# Shaping a minibinder against a PIG-L family deacetylase

The target, a PIG-L family deacetylase from Pseudomonadota: MKAAVLHGILRSLPVAPLSAIVPGTALILAPHADDESLGCGGLIAACCAAGRPPVVVILSDGVGSHPRSPTWPAPRLRAQRRHEALRAVSSLGLAAGRLFFLDLPDTAVPHAGPVFEQGVRQIAQICRDHGCGVVLAPWRGDPHCDHEAAWKMAVAVQGRCGGGLLAYPVWGWLLAAGVDVDHERPVGMRLDIAPYRAAKARAISMHESQYGDLITDDPTGFRLPGTLLEALVTDFEVFVRP

The starting minibinder, 77 residues long: MSFKTAKLMLLILIEELMEENPELKELYERVSESENEKEVLEAISELFSKIDSGEVNTAGSGMSRFFQSLARYRREQ

In silico complex, binder last:
């Protein structure tokens, strides 16, 4: 289908109450620090406000965002991104003990093999320790290598722990209208996040290395595109069934 | 990563670059019509050659994650 058709279907998915999307505790897999706020910031805030805080697992160390910055070498950037993630989820109401980091290599999150299997075991243990009833990860049609890897991890974790599996789109919103997407018609739900939209926007802004002007000495260094923020910071969040 | 994911990543990357590099529109169209891994890999190589030569301006693109992912994908194929 054309990307414009895909976007129209996603925007028209039925609105569902939080309890229909998250039965029990949500386990949110985020390939990079920022994806949890971009895809699920409203969901996180809503779950916290309902007294059912999620668990968030950041898969990669994020050091690929500014690989040429002379003032932000990998150890400094890794520490900064952890700090940003903690600030972001705290601003949504999530306690620090519900945020976990796997420190897998950015741009090279494994799709299979021993490191992948170790990551799946770690996430499955976190899932069991918190009694998670649904795993959320980037949509398998989301055009990013680490998002594809995260989806494969989520499928494997669900196979070990049971419960539900839902997908959230991120980069798929940037596909041009005429681009062909080789996907079945998506089915799923939207969450009305109007009460939490401002909190979501604030959480995204806490990822200063990705959002703003913190790192300015890498000419190609990653910056969240304004068009992506316009697509994601709305009154709704979208969750696609597998 | 699958070549279908690599193709879509490449389309996003080229589109972000096209504002400052309108000549990339032709490459965008060829990638959009690509149906196999060989065509996607050739387009990645062409884009990266233009970047390395300075024909394509990448300053301010904000797409370093996409560059690195596509470079790795090409190297591993």
């Amino acid at each position: 289908m054309k990307a414009a058709v895909l976007h129209g279907i996603l925007r028209s998915l039925p609105v569902a109450p939080l309890s229909a999307i998250v039965p029990g505790t949500a386990l949110i897999l985020a390939p990079h620090a920022d994806d949890e706020s971009l895809g699920c910031g409203g969901l996180i805030a809503a779950c916290c406000a309902a007294g059912r805080p999620p668990v968030v697992v950041i898969l990669s160390d994020g050091v690929g965002s500014h690989p040429r910055s002379p003032t932000w070498p990998a150890p400094r950037l890794r520490a900064q991104r952890r700090h940003e993630a903690l600030r972001a989820v705290s601003s949504l109401g999530l306690a620090a003990g519900r945020l976990f980091f796997l420190d897998l290599p950015d741009t090279a999150v494994p799709h299979a093999g021993p490191v992948f299997e170790q990551g799946v075991r770690q996430i499955a243990q976190i899932c069991r320790d918190h009694g998670c009833g649904v795993v959320l990860a980037p949509w398998r049609g989301d055009p990013h290598c680490d998002h594809e890897a995260a989806w494969k991890m989520a499928v494997a974790v669900q196979g070990r722990c049971g419960g539900g599996l839902l997908a959230y789109p991120v980069w798929g919103w940037l596909l041009a209208a005429g681009v062909d997407v080789d996907h079945e018609r998506p089915v799923g739900m939207r969450l009305d996040i109007a009460p939490y939209r401002a909190a979501k926007a604030r959480a995204i802004s806490m990822h200063e290395s990705q959002y703003g002007d913190l790192i300015t000495d890498d000419p190609t260094g990653f910056r969240l595109p304004g068009t992506l923020l316009e697509a994601l910071v709305t009154d709704f969040e979208v969750f696609v069934r597998p | 990563m699958s070549f279908k994911t690599a193709k879509l990543m490449l389309l996003i990357l080229i589109e972000e670059l096209m504002e400052e590099n309108p000549e990339l529109k032709e490459l965008y169209e060829r990638v959009s019509e690509s149906e196999n891994e060989k065509e996607v890999l050739e387009a990645i190589s062409e884009l990266f050659s233009k970047i390395d030569s300075g024909e394509v301006n990448t300053a301010g693109s904000g797409m370093s994650r996409f560059f690195q992912s596509l470079a790795r994908y090409r190297r591993e194929q």

The binder's N-terminus and helix 1 lie across target P143, H144, C145 and E148, reaching a hydrophobic patch at target L174, L175 and V179. A binder loop forms backbone hydrogen bonds with target P219 and R223, then leads into helix 4, which sits among target S65, T107, W171 and F222.

The structures and binding effects described here come from computation, not experiment. Each variant is built on the working design, the best so far, and compared with it.

## Helix 4 and the supporting contacts

What does R65E do in helix 4?

It is predicted to boost binding and enters the working design. Binder R65 forms a salt bridge with target D34 and hydrogen bonds with target H32 and Q210, but lies near the positive target R81. Glutamate gives up those bonds and pairs with that arginine. Relieving the repulsion probably outweighs both the losses and a new like-charge neighbour, target D106.

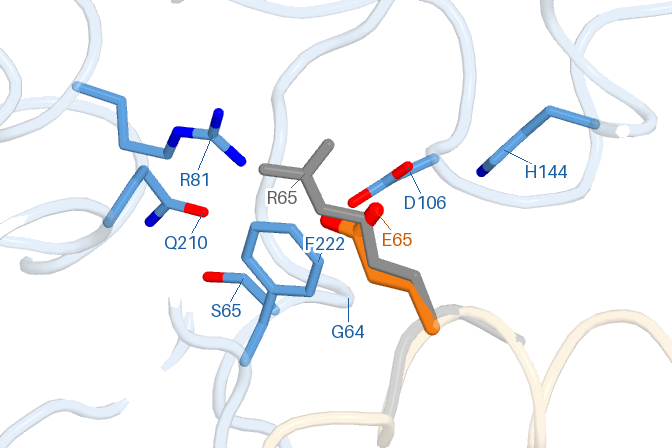
R65E near target R81, D106 and F222, with the old side chain gray, the new one orange and target residues blue. Dashes in these pictures mark polar contacts in a single prediction; the text follows the consensus of the predictions, so the two can differ.

How does T5L+E15Y+G62L fare?

It underperforms in silico. In helix 1, L5 cannot keep threonine's hydrogen bond to target E148, while in the loop, L62 loses the backbone bond to target R223. The binder shifts: its Y15 and Y28 find contacts around target V179 and D180, but its K4 loses a salt bridge to target D182.

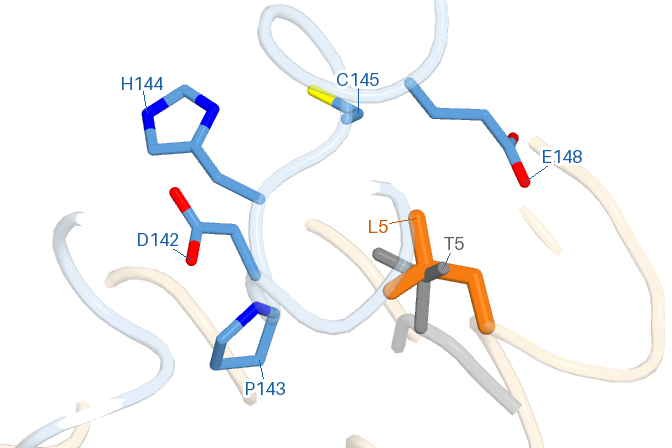
T5L beside target P143, H144 and E148.

What about the loop substitution N57D?

Predicted binding is essentially unchanged, so N57 stays. Neither side chain has a lasting contact with the target, which may be why the added charge matters little.

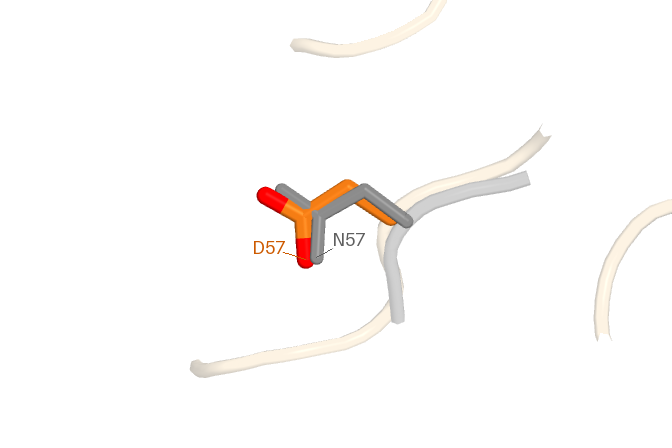
N57D, with no target residue close enough to draw.

What follows from E15A+S64E+E65K?

Predicted binding is weaker. Binder E64 gains a salt bridge to target R68 but loses serine's hydrogen bonds to the backbone of target S65 and F222. Binder K65 puts a positive charge back beside target R81, and A15 gives up a marginal contact. Either helix 4 change could account for the decline.

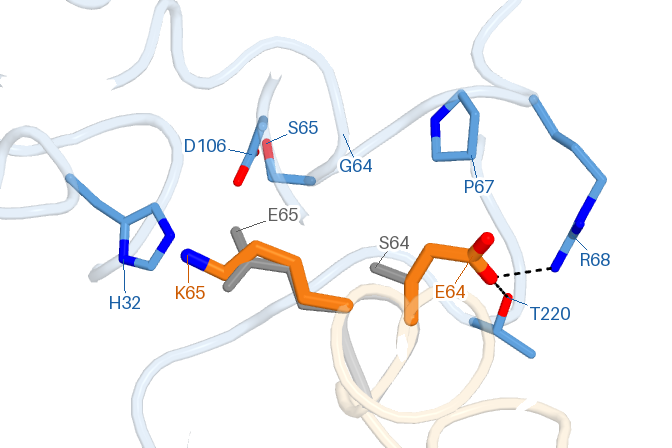
E65K and S64E near target S65, P67, R68 and T220.

## The N-terminus and helix 1

How does the binder respond to T5N+L8M+G62A?

It underperforms by a wide margin in silico. The original residues bond to target E148 and R223 and rest against target P143 and L175. The variant cannot be placed reliably on the target, so its contacts offer no explanation.

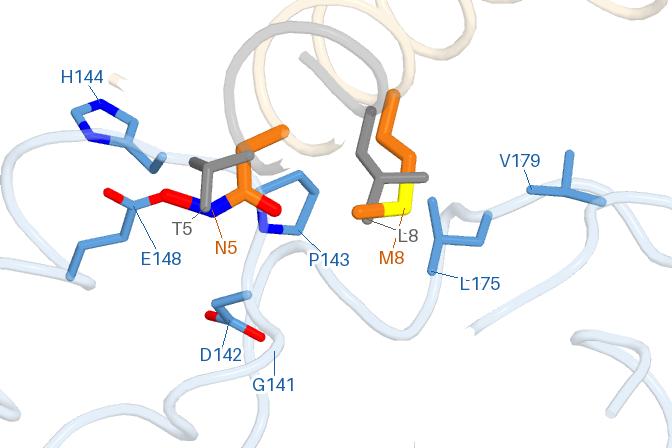
T5N and L8M with target P143, E148 and L175.

What does S2V do on its own?

It is predicted to diminish binding sharply. Binder S2, just before helix 1, hydrogen-bonds to target E148 through both backbone and side chain. Valine keeps the backbone bond but offers the carboxylate only a nonpolar surface, suggesting that the hydroxyl is important.

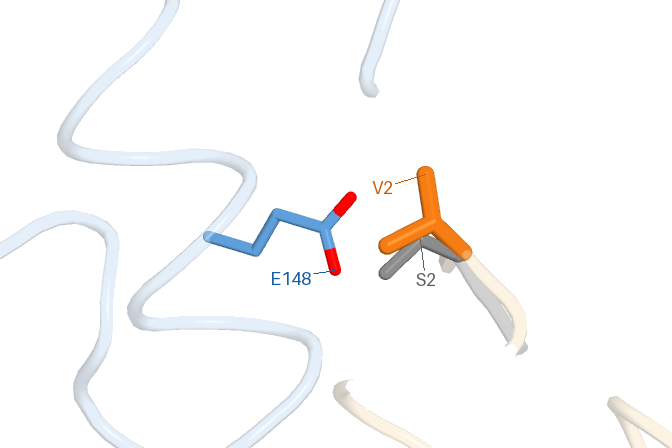
S2V next to target E148.

And E15Q+A59E+S69A?

This variant outperforms the working design in silico, and all three substitutions carry forward. In helix 1, Q15 hydrogen-bonds to the backbone of target L174, its amide supplying a donor that glutamate lacks. Binder positions 59 and 69 only graze the target before and after, making Q15 the likeliest contributor, though it is not tested alone.

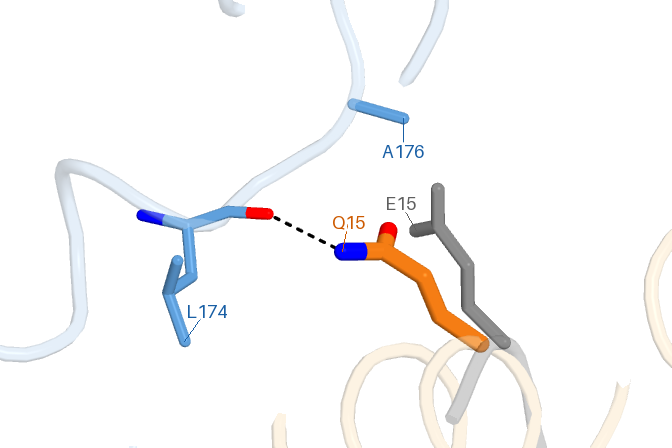
E15Q beside target L174 and A176.

## The binding loop and surrounding helices

What comes of M63F+E65D+F66Y, where the loop meets helix 4?

Predicted binding holds about level, and the variant is set aside. Binder F63 gains packing against target W171 and P225, while Y66 trades contact with target W171 for a bond to the backbone of target P143. The shorter D65 loses the salt bridge to target R81, and binder S64 loses bonds to the target backbone. Gains and losses may cancel.

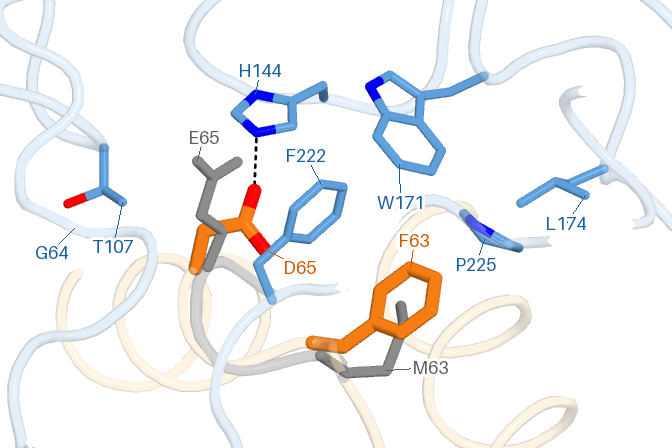
E65D and M63F with target H144, W171 and P225.

Does S32A in helix 2 make a difference?

It makes no clear difference in silico, so S32 remains. Neither serine nor alanine steadily engages the target here.

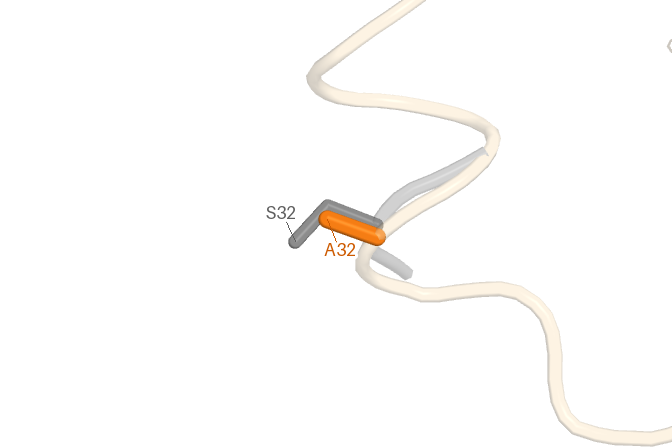
S32A, with no target residue near enough to show.

Where does L8I+E59R+G62A lead?

Predicted binding is far weaker. Binder I8 keeps leucine's packing and adds target V179, while R59 finds no steady partner. Binder A62 loses the backbone bond to target R223, as leucine did, so the loop may need glycine's small size or flexibility. Binder S2 also lets go of target E148, another plausible cause.

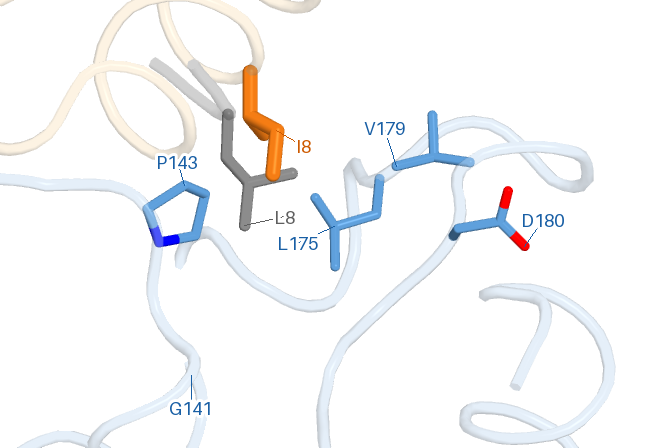
L8I among target P143, L175 and V179.

What is the effect of L8N+E16F+E65T?

Predicted binding is stronger, and this becomes the working design. Where E16 only brushes target L174 and P225, F16 packs against both, a good match for their nonpolar side chains. Binder N8 retains leucine's partners, and I12 now reaches target W171. Binder T65 rests against target S65 and T107 without the salt bridge to target R81, so a negative charge appears dispensable. No substitution can take sole credit.

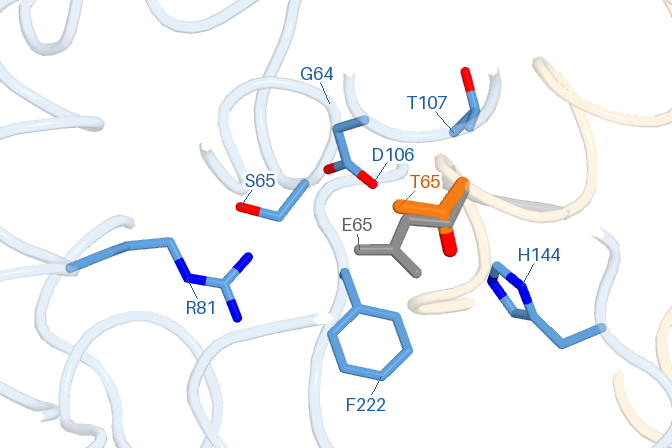
E65T near target S65, R81 and T107.

## The contact faces of helices 4 and 1

How does E59S+Q68N+R72Y compare?

It underperforms in silico. In helix 4, the shorter N68 still bonds to the backbone of target G64 but loses packing against target G64, P67 and T107. Binder Y72 stays against target A108 without arginine's hydrogen bonds to target T107. Since binder position 59 remains peripheral, the helix 4 losses seem the likelier cause.

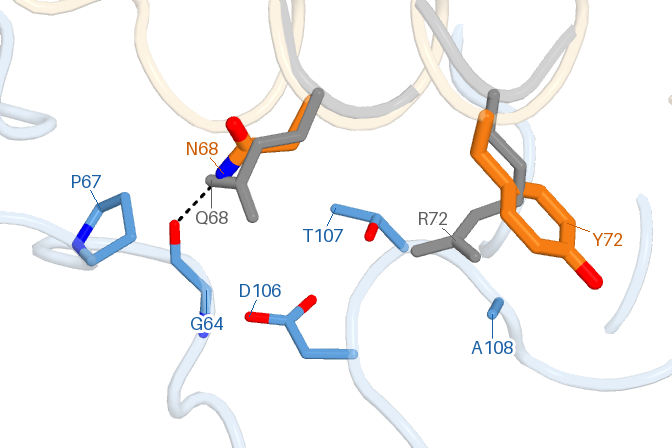
Q68N and R72Y with target G64, P67, T107 and A108.

What happens with the aromatic exchanges F16W+F66H+F67W?

Together they are predicted to diminish binding. Binder W16 swaps target L174 for W171, H66 loses target H144, and W67 leaves target T220. Hydrogen bonds from binder Q15 and G62 also disappear. Despite some new contacts at binder M63 and S64, these rings seem to fit less well than phenylalanine.

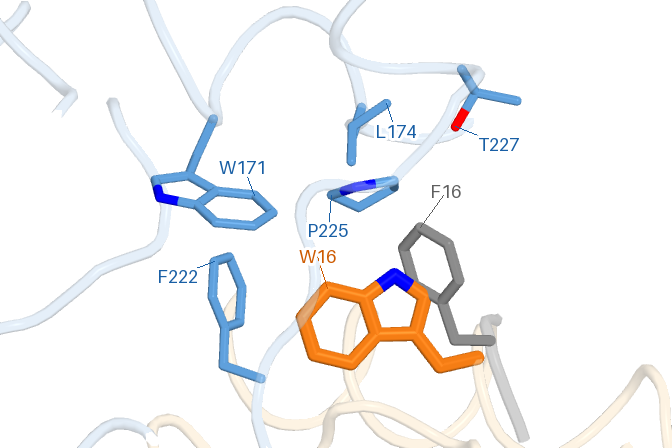
F16W near target W171, L174 and P225.

What does M1Y+I12F+F67L bring?

Predicted binding is weaker. Binder Y1 adds contact with target H111, and L67 still meets target T220. The bulkier F12 loses target L175, while binder N8 comes away from target P143 and L175. Disturbed helix 1 packing may outweigh new hydrogen bonds elsewhere.

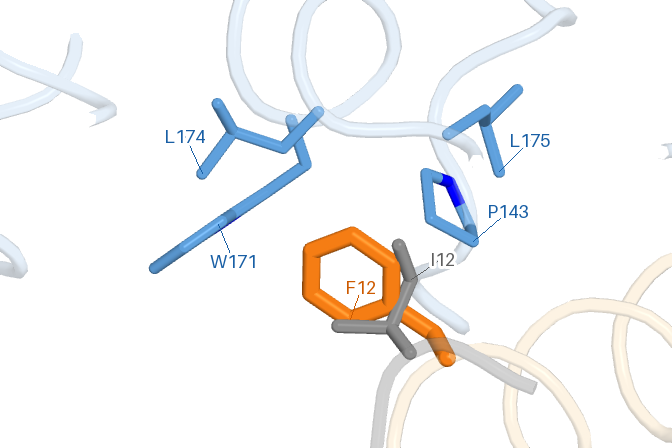
I12F among target P143, W171, L174 and L175.

How does S2M+M9D+Q15E turn out?

It underperforms heavily in silico. Binder M2, like valine, lacks the hydroxyl that bonds to target E148. Binder D9 gains a bond to the backbone of target H144 but sacrifices methionine's packing against target H144 and C145. Binder E15 loses the bond to target L174. Each loss may contribute.

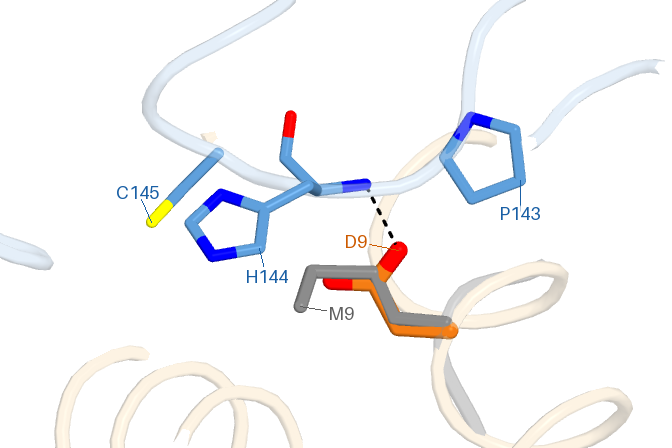
M9D beside target P143, H144 and C145.

What about K4R+I12K+F16E, all in helix 1?

The combination is predicted to diminish binding. Binder R4 touches target D182 without lysine's salt bridge, K12 keeps only target L174 of isoleucine's partners, and E16 has no steady contact. Binder N8 and L11 lose their packing too. Charged side chains probably suit this hydrophobic patch poorly.

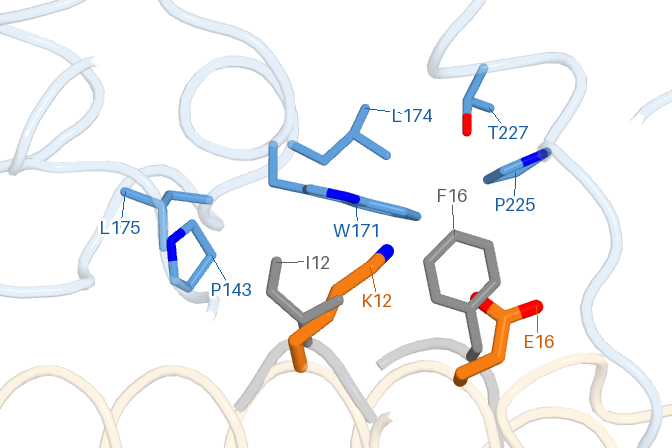
I12K and F16E with target P143, W171, L174 and P225.

## The whole interface

The best design carries L8N+E15Q+E16F+A59E+R65T+S69A relative to the start. It far outperforms the starting binder in silico, and its interface is predicted with confidence.

Its sequence is: MSFKTAKNMLLILIQFLMEENPELKELYERVSESENEKEVLEAISELFSKIDSGEVNTEGSGMSTFFQALARYRREQ

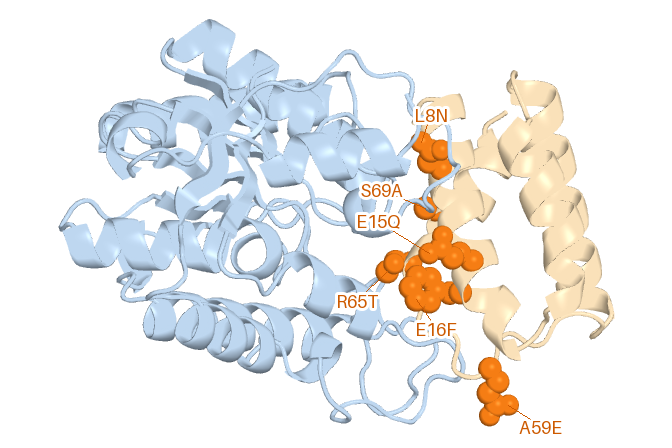
The final complex, with the target pale blue, the binder pale orange and side chains that differ from the start as orange spheres.

What does this target want from a binder?

At the N-terminal end, the predictions favor small hydroxyl side chains at binder positions 2 and 5 to meet target E148, with the clearest evidence for S2. Along helix 1, they favor nonpolar M9, I12 and F16 over the surface running from target P143 to L174 and P225. Flanking these, binder K4 pairs with target D182 and Q15 bonds to the target backbone.

In the loop and helix 4, they favor G62 for backbone pairing, S64, Q68 and R72 for hydrogen bonds, and phenylalanine at 66 and 67 for packing. Binder position 65 accommodates threonine or an acidic residue.

The predictions argue against a positive charge near target R81, a nonpolar replacement for binder S2, larger residues at 62, and charges at 12 and 16. Apart from those at positions 2 and 65, these preferences rest on combined substitutions and are less certain.